# Variants of a minibinder against an Actinomycetes thioesterase

The starting design is a 77-residue minibinder that sets one strand and one helix against its target, a thioesterase from Actinomycetes. All structures and outcomes here are computed, with none measured in the lab.

Target sequence: MTTATWPTIDDVSGLGTALSLVAPPEFEDGNGHVNVGHYYRLHMEAADAAFTALGFDEAYRDRTGHSVFSVEHHIRFHDESLVGDELSVHLRILGVAPKAIHGLTVVVNRSRGTIANTLEFLELHVDLTSRRTTPMPDDLTALLHDRVREHEALPWSLPLAGPMGVR

Starting design: SNDIPILLRIRKRKKGWTLRVRFLYDPNDPVPESAKPFVVDTMDDVFNLVDELSKKLERGLFDDPSDIKWFLITVKN

Predicted complex (target, then binder):
């Protein structure tokens, strides 16, 4: 990639869609736009849906006693949304290590054609009994590395915090 | 107790907001002395609190631009 550019919403849609909704009335709380906490909830719901689809679901937890836990989030708010706007949320997997996943969820406002906000995250794979990190199974690790390869091939980027990541 | 403290910073910028969140699984994780504490029942309460705090910041009810507003939120088990 020779040039880093701000992506279009069509560029971001190349990631697939984790969540899609119309911003409901309860998202507006007196300041004329969708509030920070509602965006945070939306990011977490979308990440949960995406990780569930990848195999980190209730059955996985029941079978293995393992789960993924949030360690750090960094959210950047770029543009406002209003009640009634069509929103979608997309996941980009930035990196994978045996015990960790580094990623980014992106809220797209399809009604306005904007990147509304992003959540950068670090997740750890944890044994629920010992509460210590443990490696992910080989098949999930391989799937996640494939996703990283696919997402790295996309010719755009969005701002990151810098200190968050995996090797 | 199984309470997991959440260290949170909300910052108003000219163009929107930044929100930094750390989940403190290790009791030895450092917490700024200035962090304002809250106790809530659920993660939904955390999201609602973030809404309330961001509105307060929008209205200028946290003054001094050198003040980093840290919040320590404990979700009860």
């Amino acid at each position: 990639m020779t040039t880093a550019t701000w992506p279009t919403i069509d560029d971001v849609s190349g990631l697939g869609t984790a969540l899609s909704l119309v911003a409901p009335p309860e998202f507006e709380d007196g300041n004329g736009h969708v509030n920070v906490g509602h965006y945070y909830r939306l990011h977490m719901e979308a990440a949960d849906a995406a990780f569930t689809a990848l195999g980190f679901d209730e059955a996985y937890r029941d079978r293995t006693g393992h789960s993924v836990f949030s360690v750090e989030h960094h959210i950047r708010f770029h543009d406002e949304s209003l009640v009634g706007d069509e929103l979608s949320v997309h996941l980009r997997i930035l990196g994978v290590a045996p015990k960790a996943i580094h990623g980014l969820t992106v809220v797209v406002n399809r009604s306005r054609g904007t990147i509304a906000n992003t959540l950068e995250f670090l997740e750890l794979h944890v044994d629920l009994t010992s509460r210590r990190t443990t490696p992910m199974p080989d098949d999930l690790t391989a799937l996640l590395h494939d996703r990283v390869r696919e997402h790295e091939a996309l010719p755009w980027s969005l701002p990151l915090a810098g200190p968050m990541g995996v090797r | 107790s199984n309470d997991i403290p959440i260290l949170l910073r909300i910052r108003k910028r000219k163009k929107g907001w930044t929100l930094r969140v750390r989940f403190l699984y290790d009791p030895n994780d450092p917490v700024p002395e200035s962090a304002k504490p809250f106790v809530v029942d659920t993660m939904d309460d955390v999201f609602n609190l973030v809404d309330e705090l961001s509105k307060k910041l929008e209205r200028g009810l946290f003054d001094d631009p050198s003040d980093i507003k840290w919040f320590l939120i404990t979700v009860k088990n």

The binder's second strand pairs with a target strand: Trp17, Leu19, Val21 and Phe23 form backbone hydrogen bonds with the target's Phe77, Ile75, His73 and Val71, respectively. Just beyond, the binder's loop residue Tyr25 meets target Phe69 and Ser70. The binder's first helix covers target Val36, Gly37, Tyr40, Arg41 and Met44. Every swap is in the binder, and each step is made on, and compared with, the best design so far.

Step 1. What does D44S + F47H do in the helix? Result: Predicted binding is about the same, and the starting design stays. Ser44 gives up the salt bridge to target Arg41. His47 still lies against target Tyr40 and Arg41 but loses target Met44, which suggests that neither this contact nor the bridge is essential.

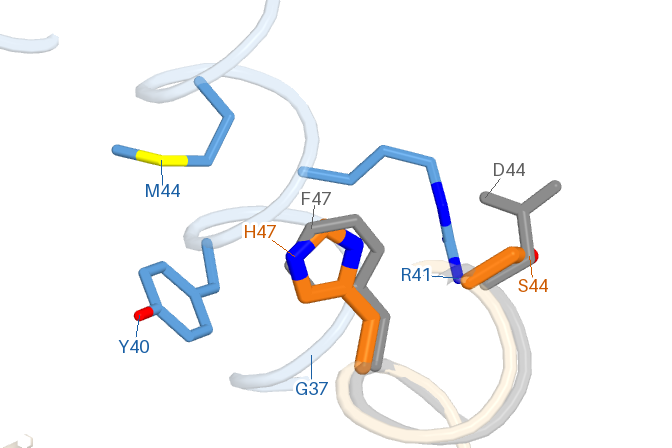
F47H + D44S beside target Tyr40, Arg41 and Met44, with old side chains gray, new ones orange and target residues blue. Here and below, any dashes link polar atoms that lie close in one sampled model; the text goes by what most predictions agree on, which may be fewer bonds.

Step 2. How does Y25E + D51N fare? Result: It ranks about level and is not kept. Glu25 trades the tyrosine's contacts with target Phe69 and Ser70 for a salt bridge to target Arg131. In the helix, Asn51 retains the hydrogen bond to the backbone of target Gly37 and adds one to neighboring Val36. Gains and losses may cancel.

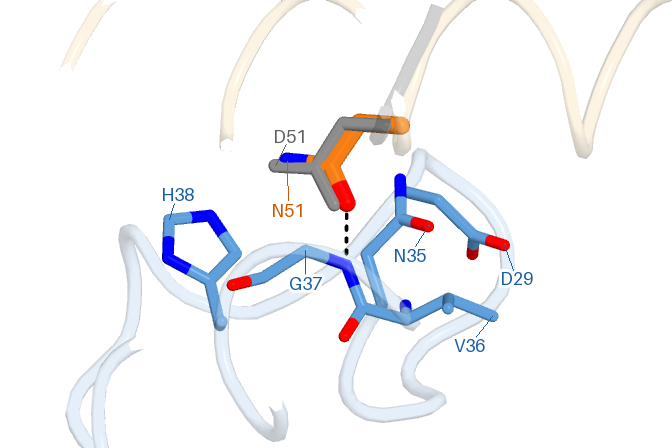
D51N near target Asn35, Val36 and Gly37.

Step 3. What follows from D44E + F47D? Result: The design is predicted to bind worse and is set aside. Asp47 takes over the salt bridge to target Arg41 from position 44, but the ring that covered target Tyr40 and Met44 is gone. A small, charged group is probably a poor match for that largely nonpolar patch.

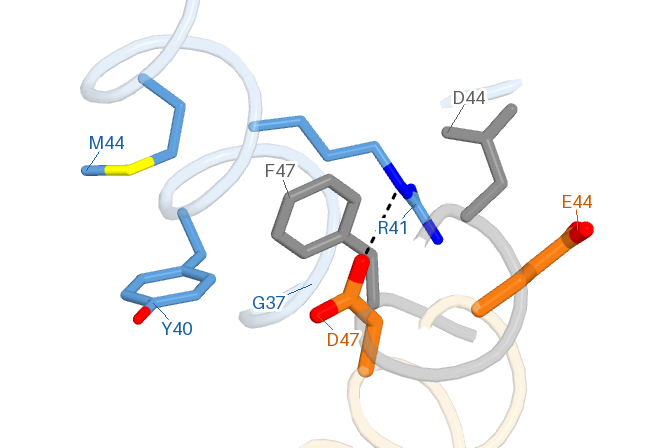
F47D + D44E with target Tyr40, Arg41 and Met44.

Step 4. Where does T18W + V21Q, in the pairing strand, rank? Result: It ranks far lower and is dropped. Trp18 reaches target Arg76, while Gln21 hydrogen-bonds to target Tyr40 and loses the valine's side-chain contact with target His73. Burying a polar amide may cost more than the new bond returns, though either swap could be responsible.

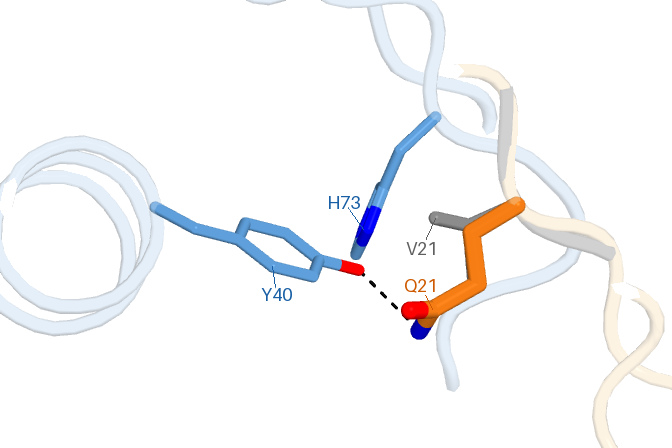
V21Q beside target Tyr40 and His73.

Step 5. What is the effect of D44W + F47Y? Result: Predicted binding hardly changes, so neither swap is kept. Trp44 rests against target Arg41 in place of the salt bridge. Tyr47 holds on to target Tyr40 and Arg41, exchanging Met44 for Gly37. The patch appears to accept another ring of similar size.

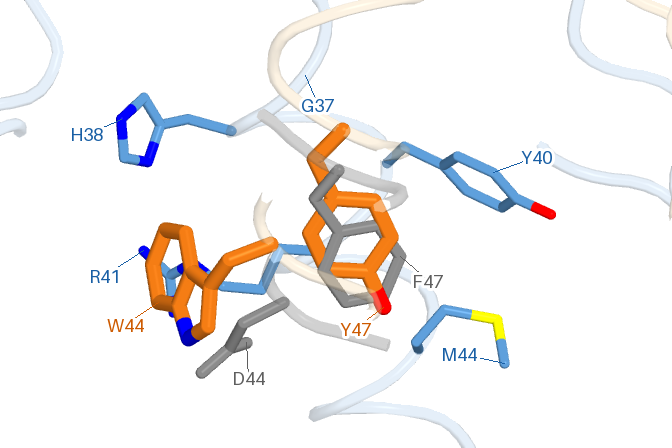
F47Y + D44W with target Gly37, Tyr40, Arg41 and Met44.

Step 6. How does F23N + D51H compare? Result: It underperforms badly in silico and is discarded. Before the swaps, Phe23 lies against target Ser70, Val71 and His73, and Asp51 bonds to the backbone of target Gly37. Afterward the binder cannot be placed reliably, so there are no new contacts to interpret.

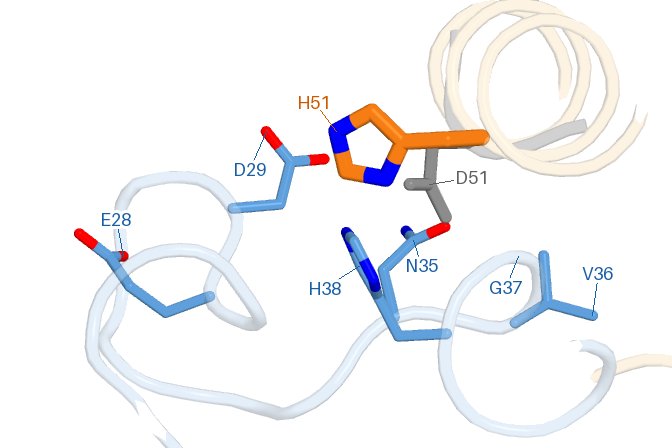
D51H near target Asp29, Asn35 and Gly37.

Step 7. What happens with K15V + F23N? Result: Predicted binding is far weaker, and the pair is rejected. The loop residue Lys15 only grazes target Phe77, so valine has little to lose there. Asn23 gives up both the ring's packing and the backbone bond to target Val71. With step 6, this points to Phe23 as a likely anchor for the strand.

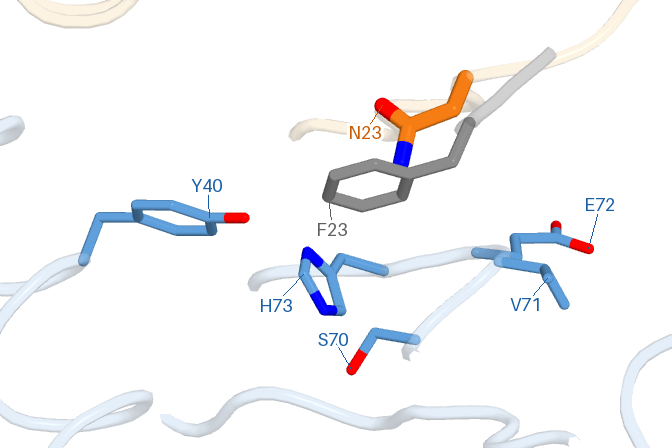
F23N beside target Ser70, Val71 and His73.

Step 8. What does K55E + L72I do? Result: The rank is essentially unchanged, and the starting design stays. Glu55 largely loses the lysine's contact with target Asp29, as might be expected of two acids. Position 72, in the binder's fourth strand, makes no lasting contact with the target in either form.

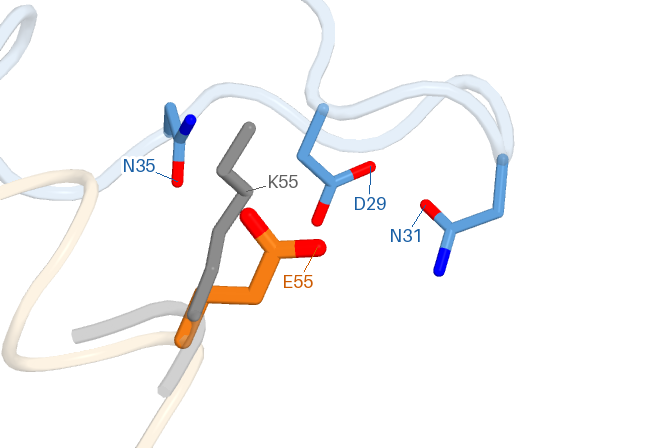
K55E near target Asp29, Asn31 and Asn35.

Step 9. How does V46F + N48D fare in the helix? Result: It is predicted to bind better and becomes the best design so far. Phe46 reaches target Tyr40, which the valine does not, and Asp48 turns a hydrogen bond with target Arg41 into a salt bridge. Aromatic packing and charge pairing are both plausible gains, but their shares cannot be separated.

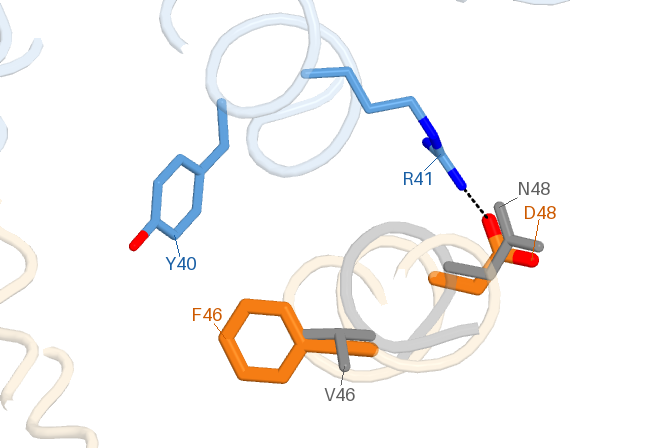
N48D + V46F with target Tyr40 and Arg41.

Step 10. What comes of F38Y + D51N? Result: Predicted binding is stronger, and both swaps are carried forward. Position 38, in the binder's third strand, stays off the interface. Asn51 gains packing against target Gly37 and keeps the bond to its backbone, but loses the one Asp51 makes to target Val36 in the step 9 design. These small shifts do not clearly explain the gain, and D51N brings none with its partner in step 2.

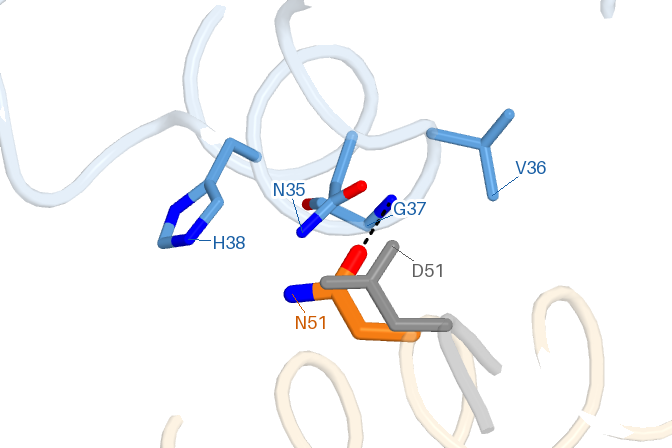
D51N beside target Asn35, Val36, Gly37 and His38.

Step 11. Where does W17F + F47M rank? Result: It ranks about the same as the best design so far and is not adopted. Phe17 touches target Val36 and Phe77 but lacks the backbone bond to the latter. Met47 loses target Met44 while still covering Tyr40 and Arg41, so a flexible nonpolar chain can apparently stand in for the ring.

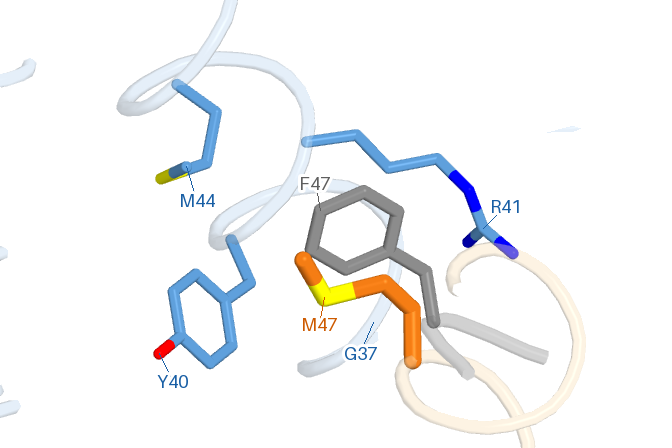
F47M with target Tyr40, Arg41 and Met44.

Step 12. What is the effect of V21Q + D44K? Result: The pair is predicted to weaken binding greatly and is dropped. Gln21 again hydrogen-bonds to target Tyr40, and the binder's Phe46 loses its contact with that ring. Lys44 removes a salt bridge and brings a positive charge toward target Arg41. Both may hurt, though the parallel with step 4 casts suspicion on the glutamine.

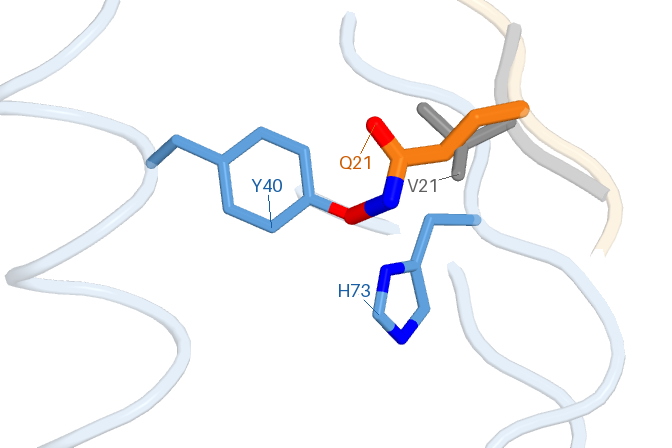
V21Q with target Tyr40 and His73.

Step 13. How does Y25V + F47W compare? Result: It ranks far lower and is not kept. Val25 loses the tyrosine's hold on target Phe69 and Ser70. Trp47 contacts target Gly37 and Tyr40 but leaves Arg41 and Met44, and the binder's Val21 and Phe23 also lose some packing. The larger ring may disturb the fit, although its effect is not isolated.

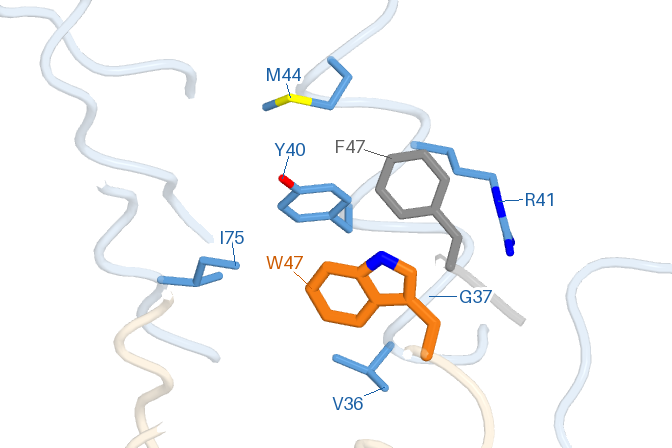
F47W among target Gly37, Tyr40, Arg41 and Met44.

Step 14. What does W17F + V21I do in the strand? Result: The design is predicted to bind worse and is set aside. Phe17 adds contact with target Val36, and Ile21 with target His73 and Ile75, yet the binder's Val50 and Asn51 lose target Gly37. Isoleucine may crowd the site, but step 11 loses the same helix contacts without penalty, so the cause is unclear.

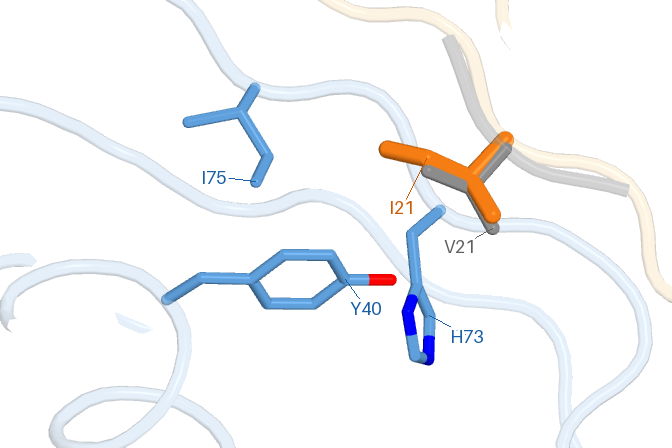
V21I beside target Tyr40, His73 and Ile75.

Step 15. What follows from K15I + Y25V in the loops? Result: Predicted binding is weaker, and neither swap stays. Position 15 gives up only a glancing contact with target Phe77. Val25 can neither reach target Phe69 nor bond to the backbone of target Ser70, which makes it the likelier cause.

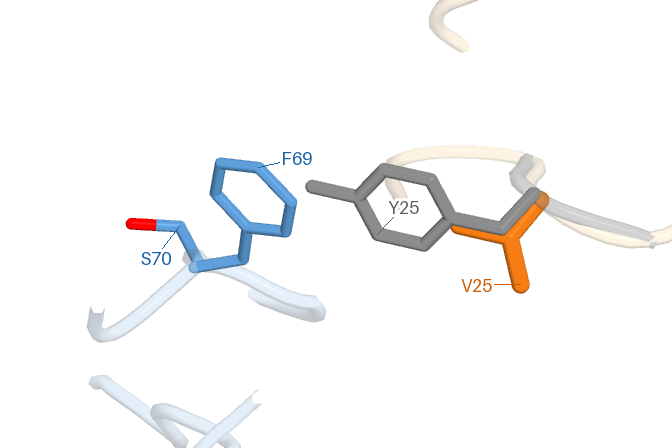
Y25V near target Phe69 and Ser70.

Step 16. How does W17L + I68E fare? Result: It outperforms the best design so far in silico and takes its place. Leu17 keeps the backbone bond to target Phe77 without the tryptophan's packing, and position 68, in the binder's fourth strand, remains out of steady contact. The binder's Asn51 leaves target Gly37 and bonds to target Asp29, while its Phe47 picks up Gly37. The contacts offer no clear explanation, and neither swap can be credited alone.

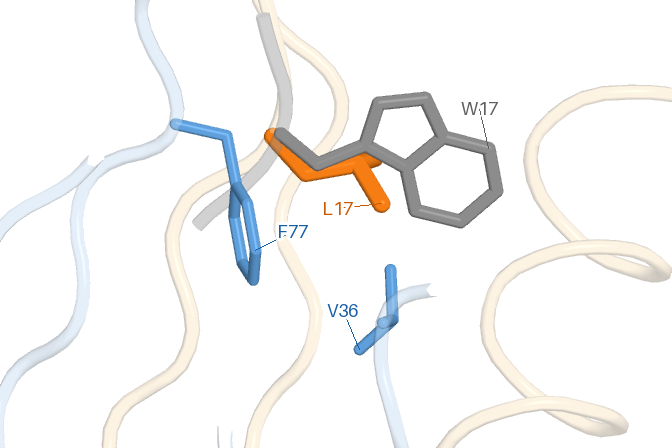
W17L beside target Val36 and Phe77.

Step 17. What happens with Y25F + N51L? Result: It is predicted to bind far worse and is rejected. Lacking the hydroxyl, Phe25 loses the bond to target Ser70 and only brushes target Phe69. Leu51 lies against target Asn35, Gly37 and His38 but cannot make the asparagine's bonds to target Asp29 and Val36. Lost hydrogen bonding at either site, or both, probably accounts for the drop.

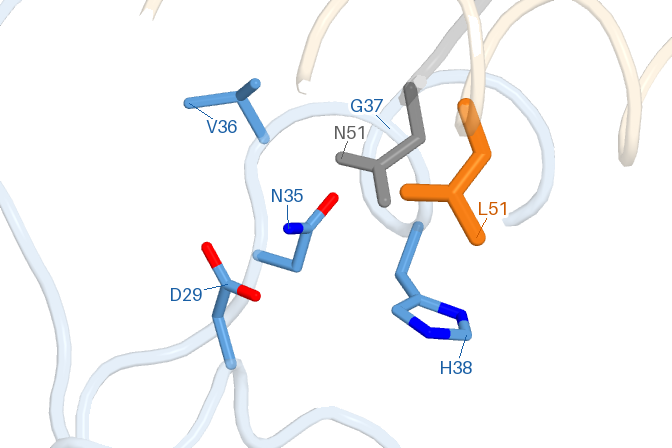
N51L among target Asp29, Asn35, Val36, Gly37 and His38.

Step 18. Where does D44W + F47D rank? Result: It ranks far lower and is discarded. Trp44 loses its polar bonds to target Arg41, and Asp47 pairs with that arginine while leaving target Gly37, Tyr40 and Met44. Since D44W is tolerated in step 5 and F47D also accompanies the decline in step 3, the aspartate is the likelier cause.

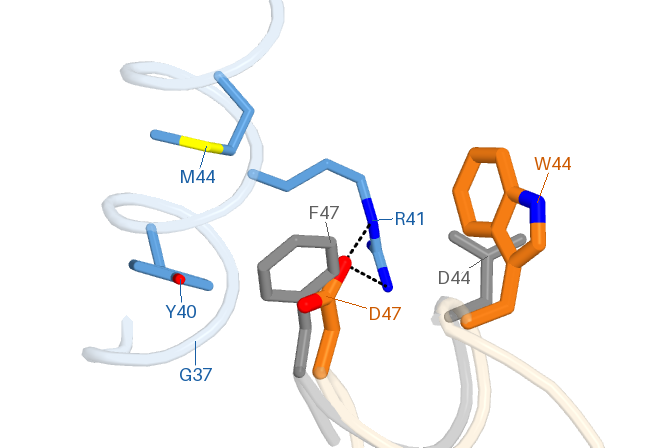
F47D + D44W with target Gly37, Tyr40, Arg41 and Met44.

The best design overall comes from step 16 and carries W17L + F38Y + V46F + N48D + D51N + I68E. It ranks far higher than the starting design, and its interface is predicted with confidence.

Final design: SNDIPILLRIRKRKKGLTLRVRFLYDPNDPVPESAKPYVVDTMDDFFDLVNELSKKLERGLFDDPSDEKWFLITVKN

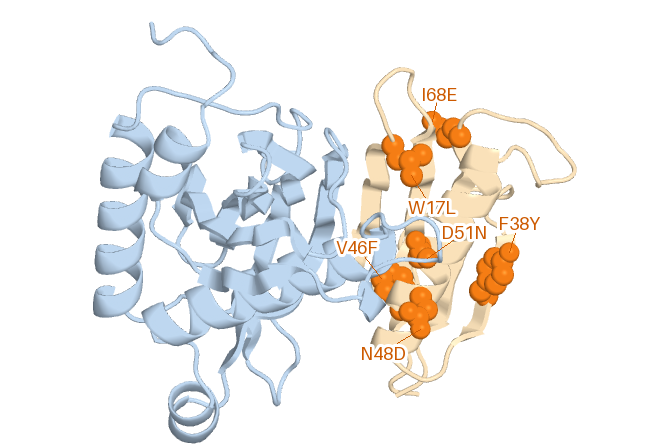
The whole final complex, with the target pale blue, the binder pale orange and side chains that differ from the start as orange spheres.

Against this target, the predictions favor a binder strand paired with the target's backbone from Val71 to Phe77, with a small nonpolar valine at binder position 21 and phenylalanine at 23. Leucine suffices at 17. At 25 they favor tyrosine, which reaches both target Phe69 and the Ser70 backbone, although a glutamate paired with target Arg131 holds level alongside D51N.

On the binder's helix, the favored arrangement has phenylalanines at 46 and 47 against target Tyr40, aspartates at 44 and 48 beside target Arg41, and a hydrogen-bonding side chain such as asparagine at 51. In paired swaps, position 47 also accepts histidine, tyrosine or methionine, and position 44 can do without its acid. The choices to avoid, each seen only alongside another swap, are glutamine at 21, asparagine at 23, valine at 25 and aspartate at 47, as well as removing the hydrogen-bonding groups from 25 and 51 together.